# Reading a Nanobody Interface with a HicA Toxin

A glutamate sits in a loop of our target, a bacterial HicA family toxin from a type II toxin-antitoxin system, where it meets the CDR3 loop of a nanobody. We follow a ranked series of mutants of this nanobody, comparing each with the current lead, the best design so far. All structures and outcomes here are computed predictions, with no binding measured.

Target sequence: MTGMPVITSKIMIEFLSSLGFKQKRHKGSHKFFRHPDGRTTTVPDHKGEDLGRGITNKILKDAEVTINDFINWR

Starting nanobody: EVQLVESGGGLVQPGGSLTLSCAASGFTFGNYVDAWYRQAPGKKRELVAAIRSKRRKYYMDSVKGRFTISRDNAKNSVYLQMNSLRAEDTAVYYCARLRRGVHMGISWGQGTLVTVSS

Co-folded model of the target and the binder:
Amino acid sequence: MTGMPVITSKIMIEFLSSLGFKQKRHKGSHKFFRHPDGRTTTVPDHKGEDLGRGITNKILKDAEVTINDFINWR
Amino acid sequence: EVQLVESGGGLVQPGGSLTLSCAASGFTFGNYVDAWYRQAPGKKRELVAAIRSKRRKYYMDSVKGRFTISRDNAKNSVYLQMNSLRAEDTAVYYCARLRRGVHMGISWGQGTLVTVSS
């Protein structure tokens, strides 16, 4: 599968912010985000951790965007 | 594939008004949200306003009461009425259509420049 970049929590958070998601409060190493239109997602933010493929896909699905949307943004 | 074309940008004095238009062409299945984003020099792109329906609109705090988003389904067009413009509204404005469900994805226009200056 070509074109699947390594995505860190930091990069994912920047992408979500570019779409209008705002960080709400967090609990431990998980950051909770809410879009004004009601969409929500949680991003694990363990220091130095790359997001796994499953977690990445869940975040993108929650945000109702595709990996291509991320790639085009980057 | 949906194509979005923005128009209506230009140079305007502080306190002035502009209407941005976004003409959509091509084919869109299902539900979607139309939105305006903007990007000022040296800044990250930010969501300005969005419309899901006549009664479901969003505005960023700094533009509430000054900007109005609307949609004309018959013309497949989206509008942003910008009143009481300020220097900080200077940016390239982008129209976006956010498709939901099976045909999920975002289509972006090429942008229209709004400059607010004396």

Numbering runs sequentially along each chain, without an antibody scheme.

## 1. G105F

Gly105 in the binder's CDR3 grazes target Thr66 and Asp69. Does G105F make the association less stable?

Result: Yes, it is predicted to be less stable, and no reliable binding pose emerges. There may be too little room for a ring here.

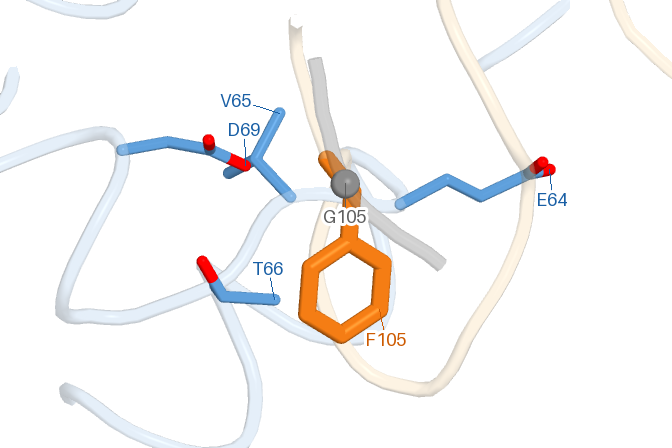
G105F laid onto the earlier pose, with the old residue gray, the new one orange, and target Glu64, Val65, Thr66 and Asp69 blue. Throughout, dashed lines are the polar contacts of just the one model drawn; the text follows the consensus of the predictions, so the two can differ.

## 2. R99Y and M104L

In CDR3, Arg99 brushes target Glu64, while Met104 rests against it. What would you anticipate from R99Y and M104L together?

Result: A decline in predicted binding. The mutant's placement is uncertain, and neither replacement can be blamed individually.

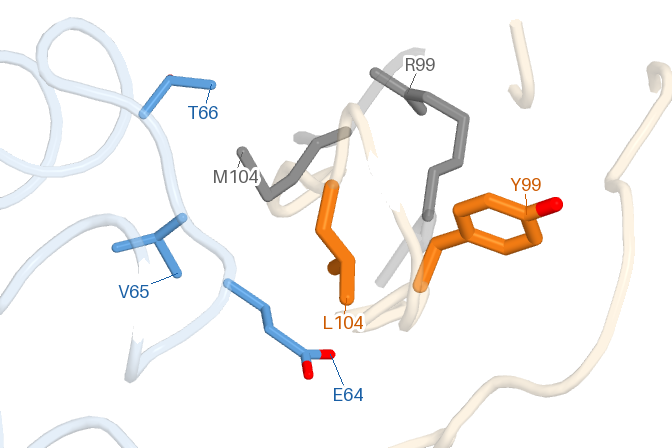
R99Y and M104L with target Glu64, Val65 and Thr66.

## 3. Y58F

Tyr58 in CDR2 lies against target Pro36. Does Y58F, which removes its hydroxyl, improve binding?

Result: No, predicted binding is on a par, so the current lead stays. Phenylalanine keeps the proline contact, suggesting that the hydroxyl adds little.

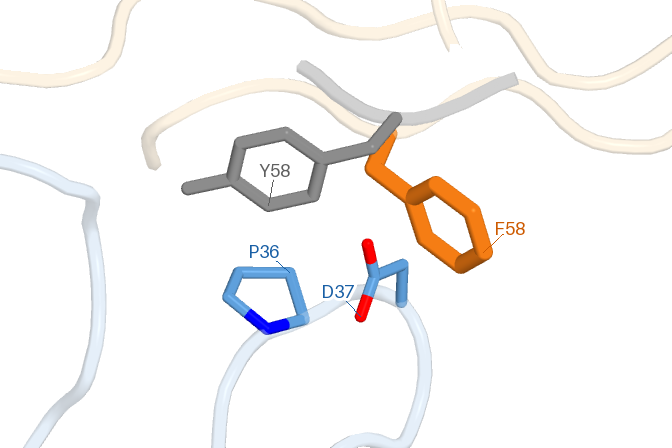
Y58F with target Pro36 and Asp37.

## 4. M104Q

M104Q exchanges the methionine resting on target Glu64 for a polar amide of similar length. Is this mutant a tighter or a looser binder?

Result: Much tighter, by prediction, and it becomes the current lead. Gln104 only skims target Thr66, but binder Arg52 now meets target Asp37, and binder Leu98 meets target Arg39 and Glu64. The amide may let the loop settle better on this charged surface.

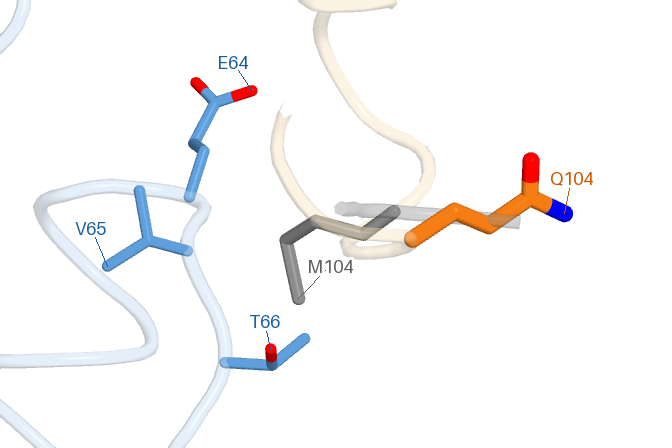
M104Q with target Glu64, Val65 and Thr66.

## 5. Q104A

Q104A trims that glutamine, in light contact with target Thr66, to a methyl group. Is affinity enhanced over the current lead?

Result: No, predicted affinity is greatly diminished, with no dependable pose. Glutamine seems to offer more than the mere absence of methionine, although its sparse contacts do not explain what.

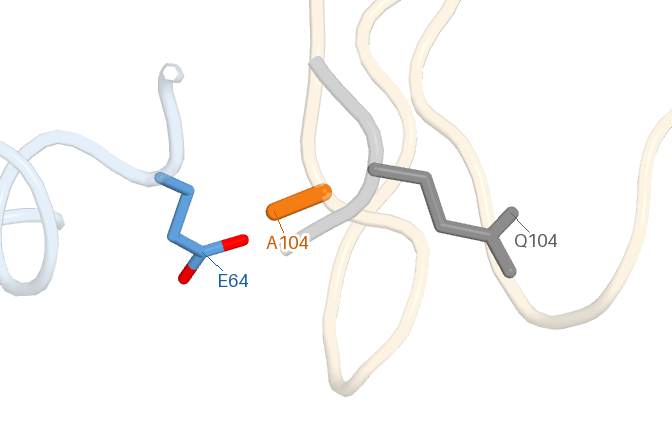
Q104A with target Glu64.

## 6. L98F and R100G

In CDR3, Leu98 and Arg100 both lean on target Arg39 and Glu64. Arg100 also forms a salt bridge with that glutamate and a hydrogen bond to the target's Asp37 backbone. Would passing over L98F with R100G mean missing a better binder?

Result: No, predicted binding falls sharply, and the complex is poorly defined. Losing the arginine's bonds is a plausible cause, but the added ring could also contribute.

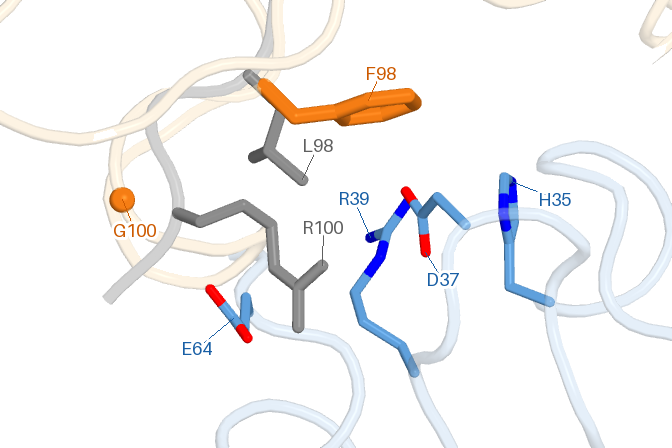
L98F and R100G laid onto the earlier pose, with target His35, Asp37, Arg39 and Glu64.

## 7. I106K

Ile106 in CDR3 sits against target Val65 and Asp69, and its backbone hydrogen-bonds to the aspartate. Does I106K destabilize the association?

Result: Yes, the modelled association is far less stable and has no convincing geometry. Despite the nearby acid, a charged lysine probably substitutes poorly for a nonpolar side chain against valine.

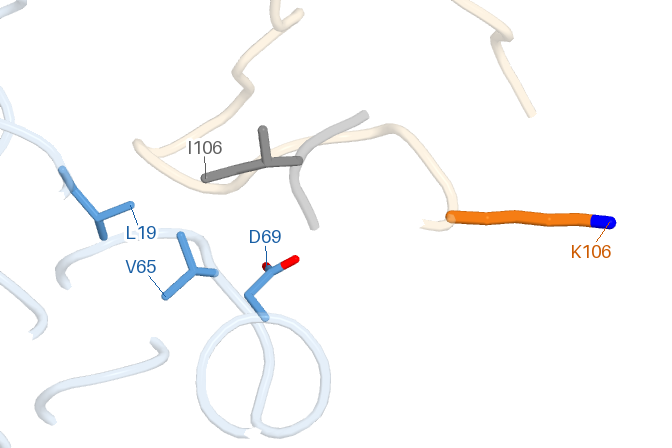
I106K laid onto the earlier pose, with target Leu19, Val65 and Asp69.

## 8. G105A

In the current lead, Gly105 lightly contacts target Glu64, Val65, Thr66 and Asp69. If you add a single methyl group with G105A, what do you expect?

Result: A steep decline in predicted binding, without a reliable pose. The loop may pass too close to the target for a methyl, or need a backbone shape that favors glycine.

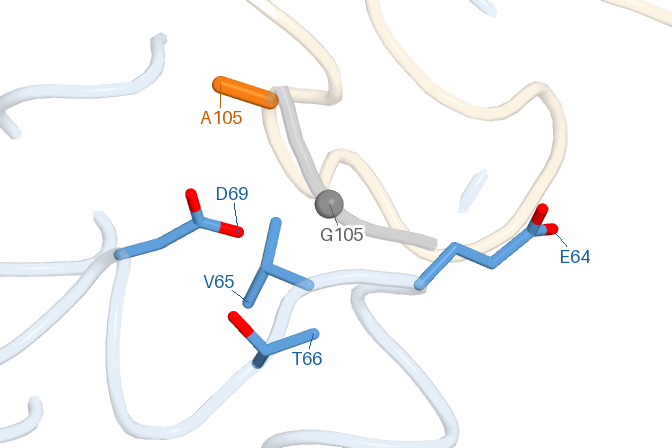
G105A laid onto the earlier pose, with target Glu64, Val65, Thr66 and Asp69.

## 9. G105R

G105R puts a positive charge where the same glycine skirts target Glu64 and Asp69. Does binding improve on the current lead?

Result: No, computed binding is far weaker, and the nanobody cannot be placed with confidence. Any attraction to the acids apparently fails to repay the loss of glycine.

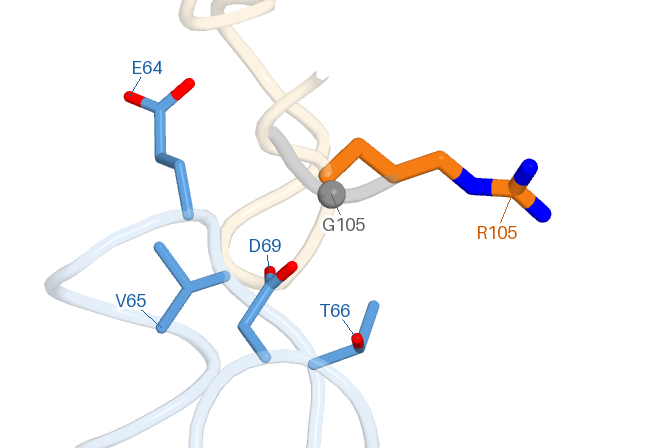
G105R laid onto the earlier pose, with target Glu64, Val65, Thr66 and Asp69.

## 10. G105N

Asparagine can often adopt backbone shapes typical of glycine. With G105N beside the target's Glu64 to Thr66 stretch, is binding tighter or looser?

Result: Much looser in the prediction, again with no settled pose. Lack of space is a reasonable inference, though a backbone requirement remains possible.

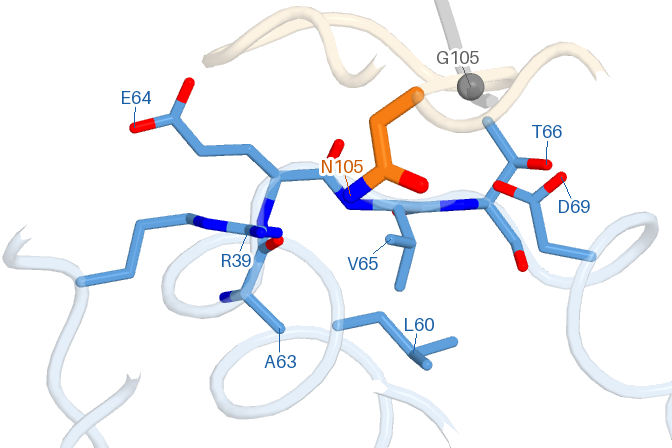
G105N laid onto the earlier pose, with target residues including Glu64, Val65, Thr66 and Asp69.

## 11. I106Y

I106Y places a larger, aromatic side chain where isoleucine meets target Val65 and Asp69. Does this mutant show enhanced affinity?

Result: No, predicted affinity is strongly diminished. Tyr106 keeps the backbone bond to target Asp69, contacts Leu19 and Val65, and hydrogen-bonds to Arg39, while binder Gln104 gains contact with target Glu64. However, binder Arg100 and Gly101 lose their hydrogen bonds to target Asp37 and Glu64 respectively, and binder Val33 loses contact with that aspartate. The ring seems to fit at the expense of the rest of the loop.

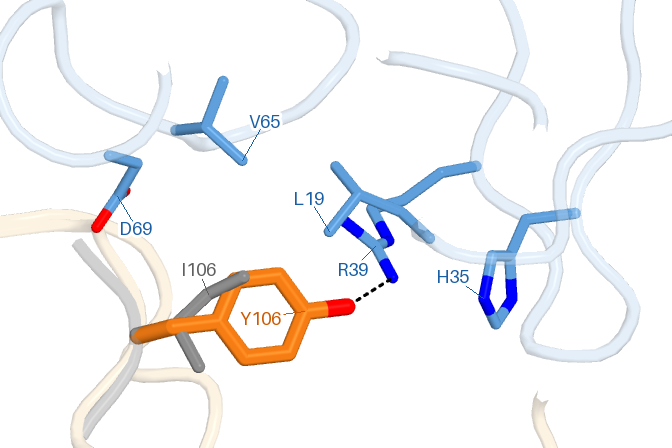
I106Y with target Leu19, Arg39, Val65 and Asp69.

## 12. Y58L

Y58L exchanges the ring lying on target Pro36 for a branched aliphatic group. Would discarding this mutant cost us a better binder?

Result: No, it is expected to bind far worse, and its pose is uncertain. Since phenylalanine is tolerated, the proline probably favors a flat aromatic face.

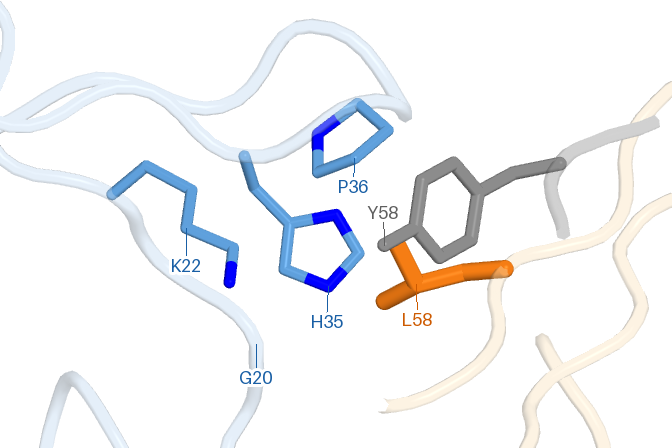
Y58L with target Gly20, Lys22, His35 and Pro36.

## 13. L98Y and I106Y

Binder Leu98 touches target Arg39 and Glu64, and binder Ile106 touches target Val65 and Asp69. Do L98Y and I106Y together make the association less stable?

Result: No, it is predicted to be more stable, and both replacements join M104Q in the current lead. Tyr98 lies against target Asp37 and Arg39 and hydrogen-bonds to both, while Tyr106 makes the same contacts as in mutant 11. Binder Arg45 gains a bond to the target's Ser18 backbone, and binder Arg100 takes over from Val33 and Arg52 in pressing against target Asp37.

Because I106Y alone fares poorly, L98Y makes the difference in this pairing, perhaps by letting both tyrosines hold target Arg39. How L98Y would fare alone is unknown.

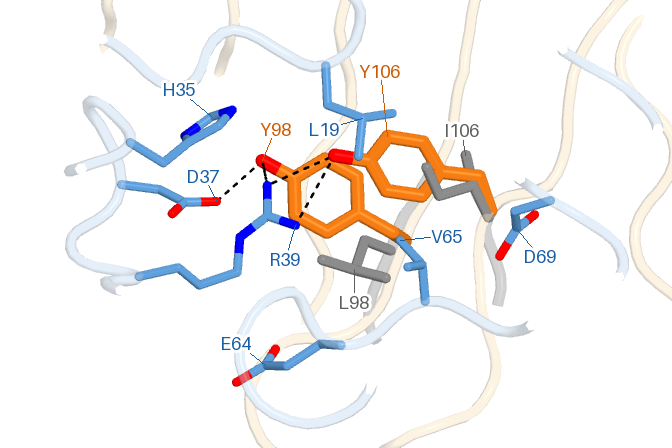
L98Y and I106Y with target Leu19, Asp37, Arg39, Val65 and Asp69.

## 14. R100D

Binder Arg100 now forms salt bridges with target Asp37 and Glu64, but it also lies near the like charge of target Arg39. What do you anticipate from reversing its charge with R100D?

Result: A large decline in predicted binding, with no trustworthy pose. Placing an acid near two others likely costs more than relieving the repulsion between arginines gains.

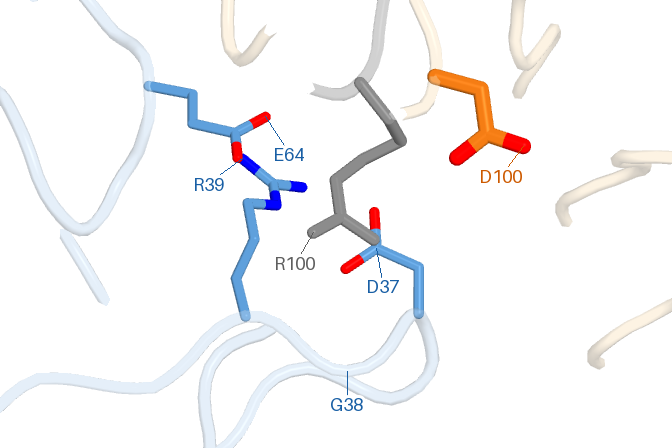
R100D laid onto the earlier pose, with target Asp37, Gly38, Arg39 and Glu64.

## 15. H103R

His103 in CDR3 contacts target Lys61, Glu64 and Val65, and hydrogen-bonds to the valine's backbone. Does H103R improve binding?

Result: Yes, predicted binding improves, and this mutant becomes the current lead. Arg103 retains the backbone bond, lies along target Leu60, Lys61 and Glu64, and adds a hydrogen bond to target Asn57. Its longer reach toward the target's helix probably helps.

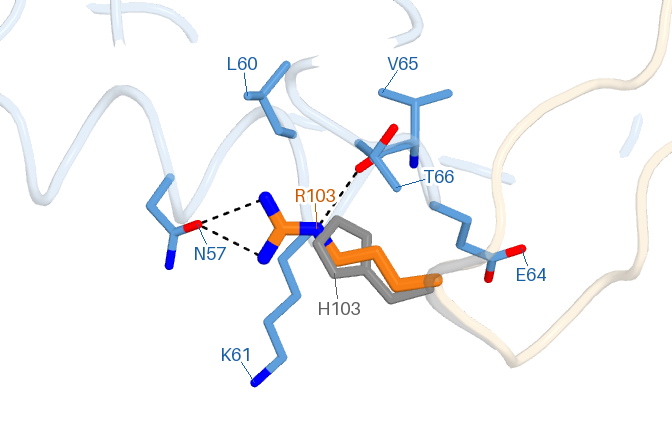
H103R with target Asn57, Leu60, Lys61, Glu64 and Val65.

## 16. Y98T

Binder Tyr98 hydrogen-bonds to target Asp37 and Arg39. Y98T keeps a hydroxyl on a much shorter side chain. Is the mutant tighter or looser?

Result: Far looser, as modelled. Thr98 makes no consistent contact with the target, although binder Arg100 gains packing against target Glu64. Threonine is presumably too short to span the gap.

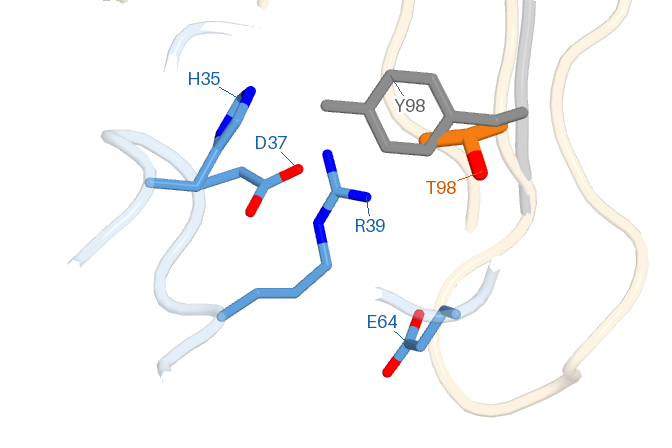
Y98T with target His35, Asp37, Arg39 and Glu64.

## 17. R99K

Binder Arg99 has only a glancing contact with target Glu64. Does R99K, which preserves the charge, enhance affinity?

Result: No, predicted affinity is comparable, and the current lead keeps arginine. Lysine touches the glutamate just as lightly, which suggests a peripheral role.

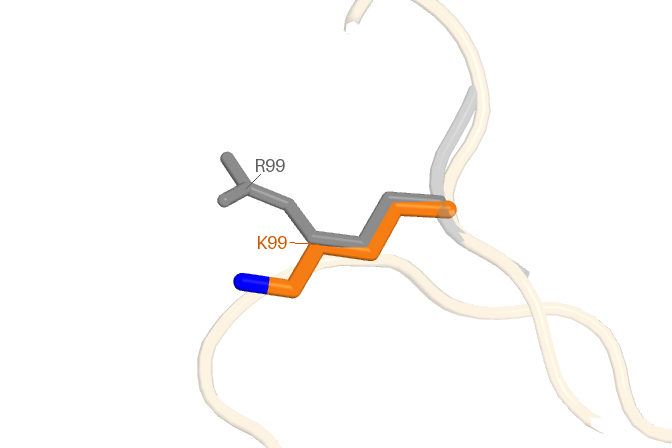
R99K, with no target residue near enough to be drawn.

## 18. Y98R

Y98R puts a positive side chain where tyrosine links target Asp37 and Arg39. Would leaving it out mean missing a better binder?

Result: No, predicted binding drops greatly. Arg98 forms salt bridges with target Asp37 and Glu64, but sits against the positive Arg39 of the target. Binder Arg100 meanwhile loses its salt bridge, hydrogen bond and packing with target Asp37, so the two binder arginines may be competing.

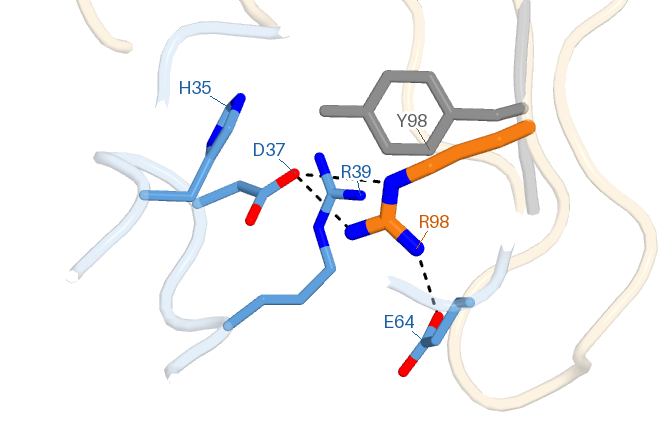
Y98R with target His35, Asp37, Arg39 and Glu64.

## What this target wants from a binder

The best design overall is mutant 15, carrying L98Y, H103R, M104Q and I106Y. It is predicted to bind far better than the start, with a confidently modelled interface.

Final nanobody: EVQLVESGGGLVQPGGSLTLSCAASGFTFGNYVDAWYRQAPGKKRELVAAIRSKRRKYYMDSVKGRFTISRDNAKNSVYLQMNSLRAEDTAVYYCARYRRGVRQGYSWGQGTLVTVSS

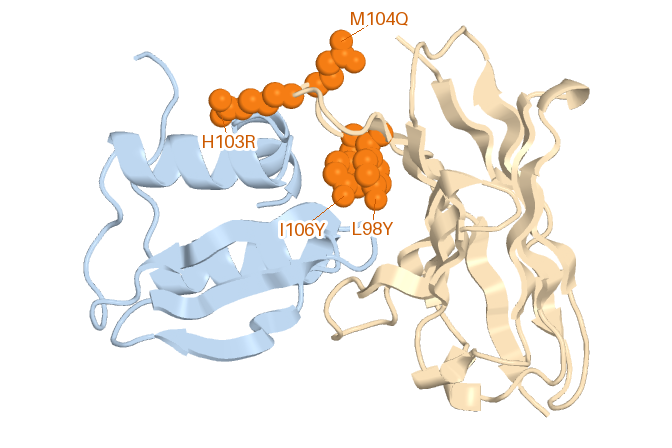
The whole final complex, with the target pale blue, the binder pale orange and the side chains that differ from the start as orange spheres.

The predictions favor a CDR3 that complements the mixed charges of target Asp37, Arg39 and Glu64. Binder Arg100 pairs with both acids, while neutral tyrosines at 98 and 106 hydrogen-bond to the target's arginine. Tyr106 also covers nonpolar target Leu19 and Val65, but is favored only alongside Tyr98. Between these anchors, the preferred binder residues are a far-reaching arginine at 103, glutamine at 104, and glycine at 105, whose backbone bonds to that of target Glu64 in the final model.

Outside CDR3, the predictions favor an aromatic ring at binder position 58 against target Pro36. Framework Tyr37, Arg45 and Leu47 contact the target's Ser18 to Gly20 stretch, though no mutant tests their importance. Binder position 99 accepts lysine as readily as arginine.

The binder changes to avoid, according to these predictions, are a side chain at 105, an acid at 100, a short or positive residue at 98, alanine at 104, lysine at 106, and loss of the ring at 58.